# Mutating a minibinder against a bacterial CYTH domain-containing protein

Target, a bacterial CYTH domain-containing protein: MAFNDDTMVEIERRFLISGRPLSLSDHPYVEISQGYLAVESNGGHVRLRRAADELTLTAKRGSGLVRAEYEVRLGLAEFRALWPATEGRRVEKSRYRIGWQGTTIELDIYRGSLTGLLTAEVEFDSVAAADAFVPPAWFGSEITVEPAYRNHSLAACGTVPKR

Starting binder: DDDDEENDELADELIDKLIALDNGASYEEFYNIFEKYFSKLDPKKYRSVPRVAAVFFYVLVGIPDKEERKKAGELFKEALKRLLR

Predicted structure:
């Protein structure tokens, strides 16, 4: 079991995407299945995720732009032992990684009961970089602090929030 | 079924105690809760153990002292091994 020894600070902005101005045929992507084991009322949570061959357990604490994050890699046996506890709280999506002006945009295309939802996530090295970021014209409304669009809320609700 | 209800109540009590530590728990406080409650759960018998493990993992992120957080991480690794038995 691989172990990340430090709690990391995650600085992230998130956006809705209503259209696809870029061709995705040349961009790498991974299929992601994730489920939630625990969720706090403040938005903190514990998540299991399969992304291609990577199996992880992640805790996130805090809300909004800056969150504390701790992640460990799991073996298949550990993942299988925990995964059933996520029933009813799961998300399926395809993640594309798009280079744009020196940053990487993570474009998520949701599937299943969340079909029709597209989001973009951008992670930053600092709050200053996050504040200076000017979204591309094809980004929609920012949802960084909207609770209904957090992945654990999407997983539990199972429907795309109405705007 | 009665055993499942008692173990679920124990797991809920443990989760409440772990969440109460969320405001800067020491490793010693964390360890004492683990020894009193979690180490006694049988993961093959009780369905709530994965949820307890998750909360244990969540709370360890909030331990402010890096070396104490590392010790809690080692306890968490042992807890995951118990889930495999």

All structures, and all verdicts on binding, are computed rather than measured.

## 1. Y58I

On this prediction, Y58I would make binding much weaker. In helix 3, binder Y58 lies against target E40, G44, H45, V46 and R61, with a backbone hydrogen bond to R61. Isoleucine loses that bond and the G44 and H45 contacts, suggesting that a short, branched side chain covers this patch poorly.

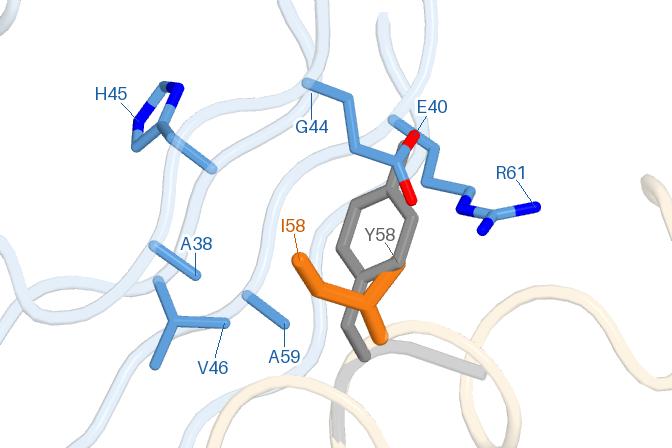
Y58I, with the old side chain in gray, the new in orange, and target residues including E40, V46 and R61 in blue. Here and below, any dashes link polar atoms that lie close in one sampled model; the text follows the consensus of the predictions, so the two can differ.

## 2. P50M+L60F+K77S

As a result of P50M+L60F+K77S, much predicted affinity is lost. Binder P50, L60 and K77 originally touch target L82, Y70 and M1, respectively. The variant cannot be placed reliably on the target, so its contacts cannot show which mutation is responsible.

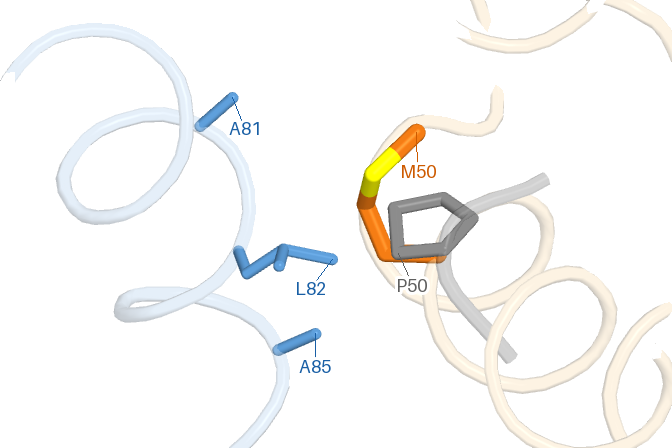
P50M beside target A81, L82 and A85.

## 3. V55Y

For the V55Y variant, the computed verdict is an improved binder. Binder V55, in helix 3, only grazes target A38. Tyrosine reaches farther, resting against A38 and E40 and hydrogen bonding to E40, which plausibly explains the gain. This variant becomes the running best.

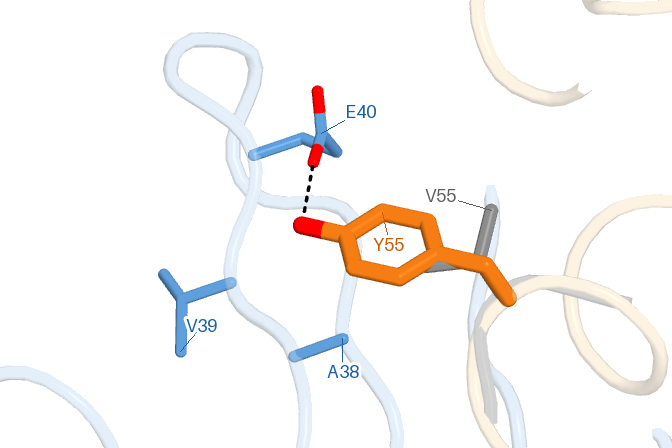
V55Y beside target A38, V39 and E40.

## 4. A54R+F76Y+K81P

A54R+F76Y+K81P is expected to weaken binding sharply. Beforehand, binder A54 sits against target L37 and V46, F76 meets target L57, and K81 skims target E78. No dependable complex emerges afterward. Arginine may crowd a nonpolar patch and proline may disrupt helix 4, but neither is tested alone.

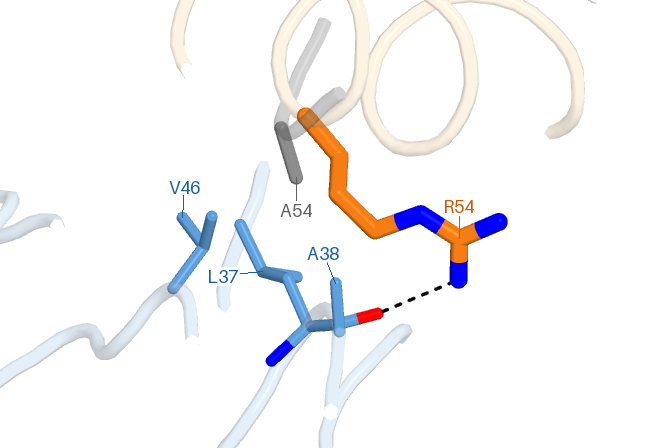
A54R beside target L37, A38 and V46.

## 5. P50R+F57D+D65E

Carrying P50R+F57D+D65E, the binder is severely impaired in predicted binding relative to the running best. Binder P50 normally rests on target L82 and A85, and F57 on target L57, T58, A59 and V72; loop residue D65 has no lasting partner. The variant's placement is uncertain, perhaps because two largely nonpolar contacts now have to accommodate charges.

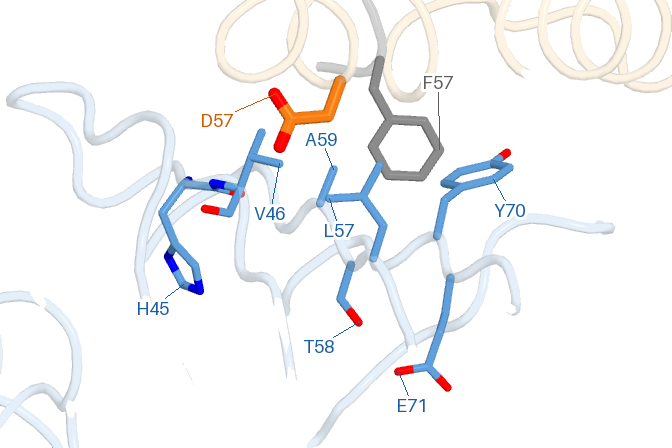
F57D, overlaid on the earlier design's pose, near target L57, T58, A59 and Y70.

## 6. F57V+Y58N+K66E

The modelled effect of F57V+Y58N+K66E on binding is strongly negative. Binder V57 keeps target L57 and A59 but loses T58 and V72. Binder N58 retains only the backbone hydrogen bond to target R61, and E66 gives up lysine's contact with target D6. Removing neighboring aromatic rings is a likely cause, although the mutations are not separated.

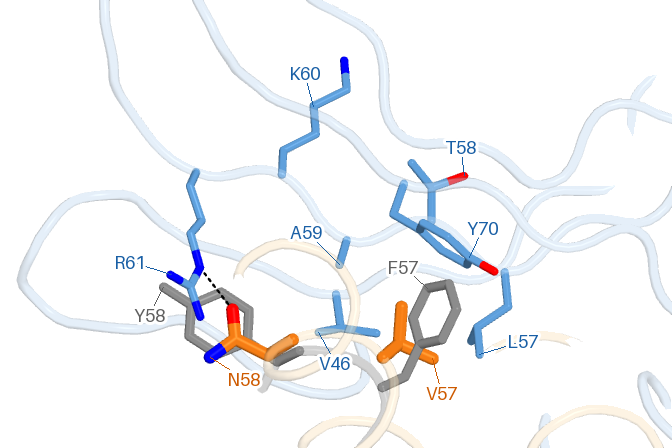
F57V+Y58N near target V46, L57, A59 and R61.

## 7. Y55F+V59Y+L80F

On this prediction, Y55F+V59Y+L80F would make binding far weaker. Y55F removes the hydroxyl available to bond with target E40. The other mutations enlarge binder V59, which brushes target R61, and binder L80, which touches target E78. Crowding is possible, but there is no trustworthy bound arrangement to confirm it.

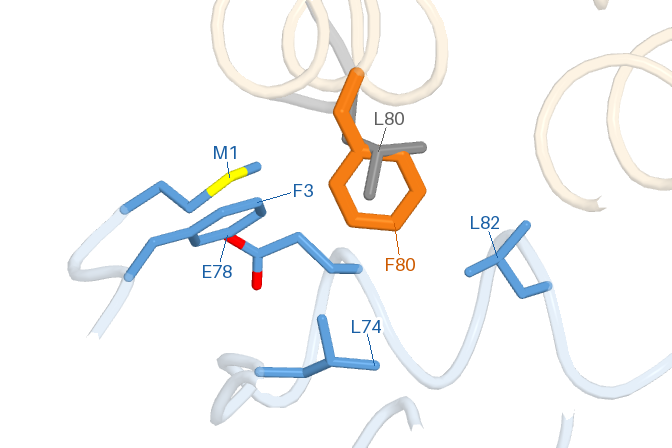
L80F near target L74, E78 and L82.

## 8. P50A

With P50A alone, computed affinity drops steeply. Binder P50, in helix 3, nestles against L82 and A85 on a target helix, and the alanine variant finds no convincing placement. Proline's ring may supply both a snug nonpolar fit and useful backbone rigidity.

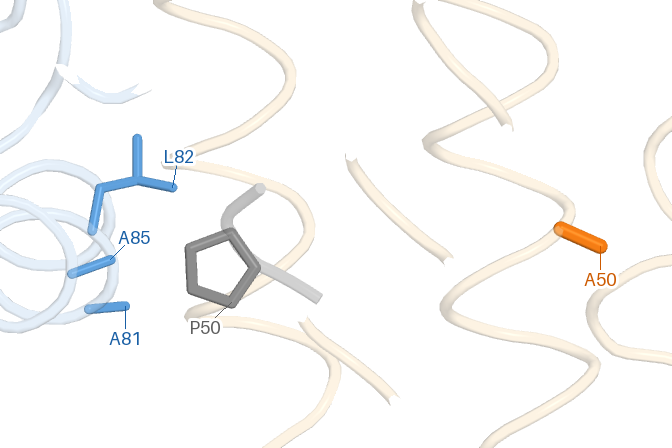
P50A, overlaid on the earlier design's pose, beside target A81, L82 and A85.

## 9. A54N+D65E+R69K

For A54N+D65E+R69K, the predicted verdict is a greatly impaired binder. Binder A54 faces target L37 and V46, binder R69 touches and hydrogen bonds to target Y70, and binder D65 has no stable contact. The new complex is too uncertain to interpret. Both variants that put a larger, polar residue at position 54 fare badly, though always alongside other mutations.

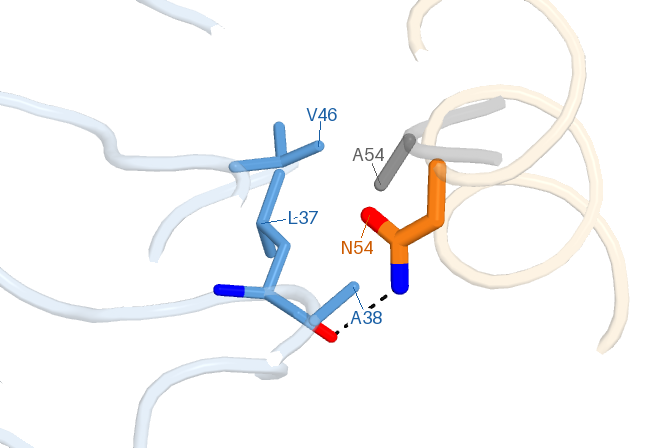
A54N beside target L37, A38 and V46.

## 10. Y55V+V61A+K66P

Y55V+V61A+K66P is expected to leave binding about as is. Binder position 55 loses target A38 and E40, A61 keeps target Y70 but loses A59 and R61, and P66 scarcely reaches target D6. Meanwhile, binder Y58, R69 and L84 gain contacts with target H45, T7 and E78, respectively, which may offset the losses. The running best keeps Y55.

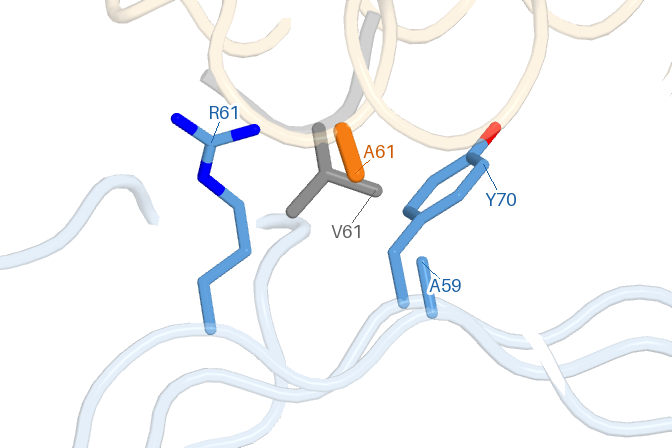
V61A beside target A59, R61 and Y70.

## 11. K66R

Carrying K66R, the binder is essentially unchanged in modelled binding. Binder K66, in helix 4, touches target D6, whereas arginine finds no consistent partner. That contact appears dispensable, and the mutation is not kept.

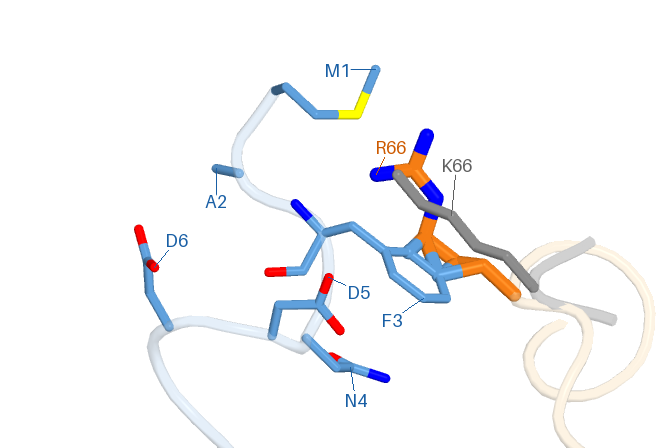
K66R near target residues M1 through D6.

## 12. D22Y+G62W+P64V

The predicted effect of D22Y+G62W+P64V on binding is positive. Binder G62, in helix 3, hardly reaches target R61. Tryptophan spreads across target T7, A59, K60, R61, A68 and E69, with a backbone hydrogen bond to R61. In the binder's loops, D22Y removes a salt bridge to target R61, and neither Y22 nor V64 holds a steady contact.

The binder also shifts. Its Y58 and V61 leave target R61, while helix 4 gains contacts: A72 meets target Y70, G73 forms a backbone hydrogen bond to it, and K77 bonds to the backbone of target R73. The broad indole is the likeliest contributor, though no variant isolates it. All three mutations join V55Y in the running best.

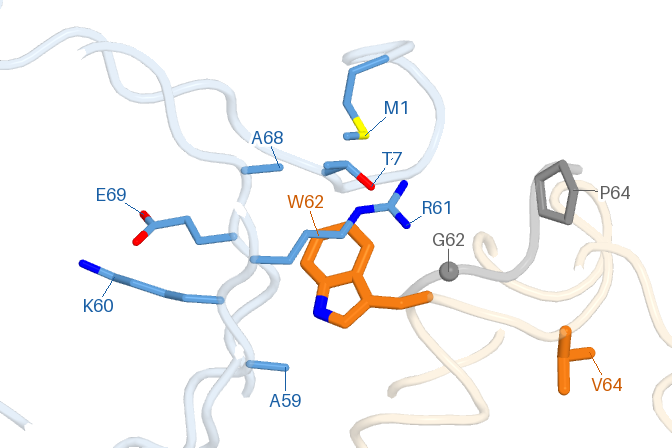
G62W+P64V near target T7, K60, R61, A68 and E69.

## 13. Y58N

On this prediction, Y58N would make binding little different. Binder position 58 trades packing against target E40, G44 and V46 for a hydrogen bond to E40. Binder Y22 also takes over from Y55 in touching and bonding to target E40. Earlier replacements of Y58 came with large losses, so the ring may matter less once Y22 and W62 are present. The running best keeps Y58.

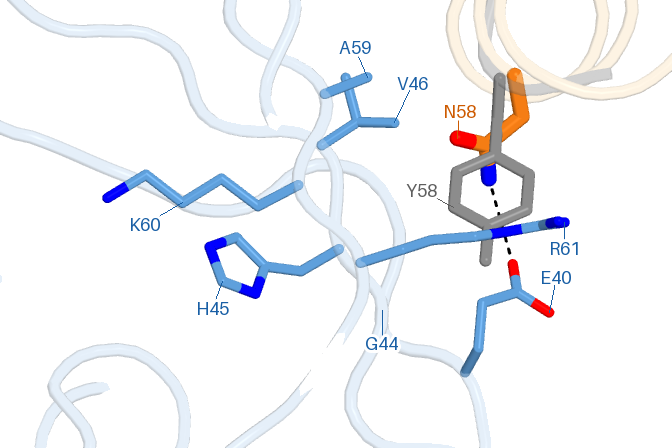
Y58N near target E40, G44, V46 and R61.

## 14. A53I+F57Y+Y58E

As a result of A53I+F57Y+Y58E, predicted affinity is lost. New contacts do form: binder I53 presses on target L82, Y57 hydrogen bonds to the backbone of target Y70, and E58 makes a salt bridge with target R61. However, position 58 loses target E40 and G44, and binder W62 loses target T7, A59 and E69. The added interactions may not repay the lost aromatic packing.

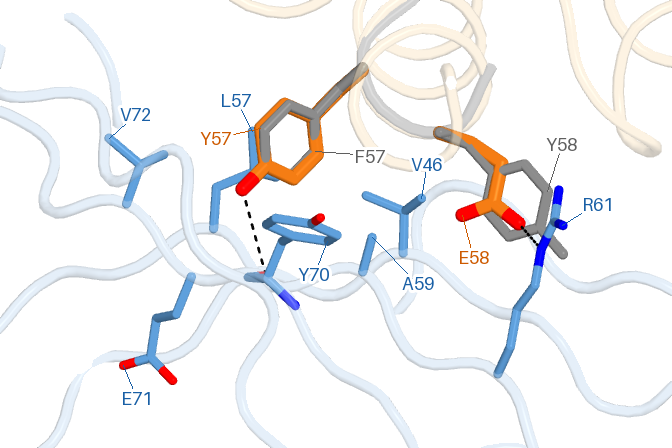
F57Y+Y58E near target V46, L57, R61 and Y70.

## 15. K70A

For K70A, the computed verdict is a roughly equivalent binder. Binder K70, in helix 4, only brushes target D5 and Y70, and alanine is similarly marginal against F3 and Y70. Binder R69 gains a hydrogen bond to target T7. The lysine seems to contribute little, and the running best stands.

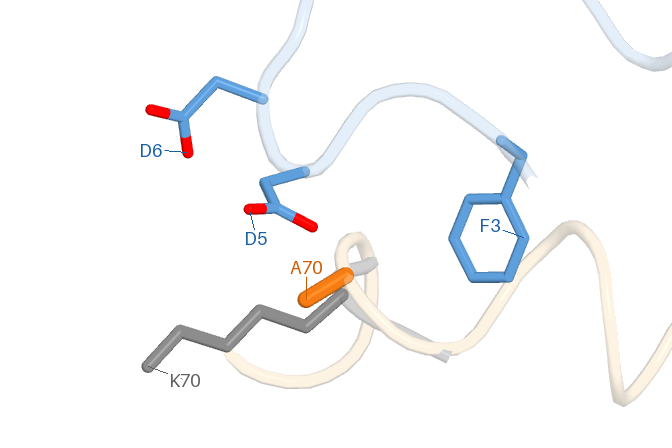
K70A near target F3, D5 and D6.

## 16. K70E

K70E is expected to weaken binding. Glutamate only grazes target Y70, while binder A72 loses its contact there and binder L80 gains one with target L82. Since alanine is tolerated, adding negative charge probably matters more than removing lysine. Repulsion from target D5 is plausible, but the contacts do not establish it.

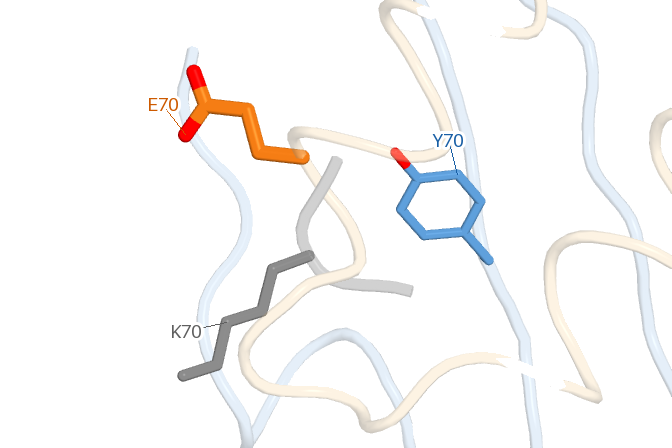
K70E beside target Y70, with the old binder overlaid on the new pose.

## Final design

The overall best is variant 12, carrying D22Y+V55Y+G62W+P64V. It is predicted to bind far better than the starting binder, and its interface is modelled with confidence.

Final binder: DDDDEENDELADELIDKLIALYNGASYEEFYNIFEKYFSKLDPKKYRSVPRVAAYFFYVLVWIVDKEERKKAGELFKEALKRLLR

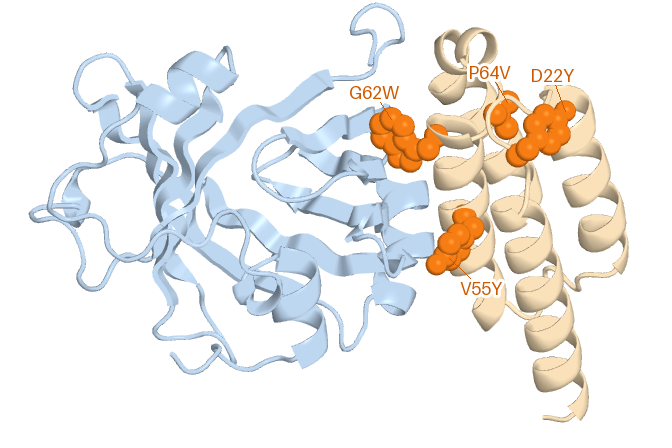
The final complex, with the target in pale blue, the binder in pale orange, and side chains that differ from the start as orange spheres.

## What this target wants

The predictions favor a binder whose helix 3 combines compact nonpolar residues with broad aromatic ones. Binder P50 suits target L82 and A85, and even alanine substitutes poorly. Small A54 fits target L37 and V46, while F57 covers target strand residues L57, T58, A59, Y70 and V72, although the evidence at these two positions comes from combined mutations.

Aromatic residues are favored at two sites where small ones barely reach: binder Y55 against target A38 and E40, and W62 across the surface around target R61. Binder Y58 covers target E40, G44 and V46, with asparagine tolerated in the final background. Helix 4 adds nonpolar packing from F76 onto target L57 and V72, close approaches by A72 and G73 to target Y70, and a salt bridge from K77 to target E78.

The predictions disfavor replacing binder P50, placing glutamate at 70, and combinations that put larger polar residues at 54 or remove the ring at 57. An extra hydrogen bond or salt bridge is no assurance of better modelled binding when packing is lost with it.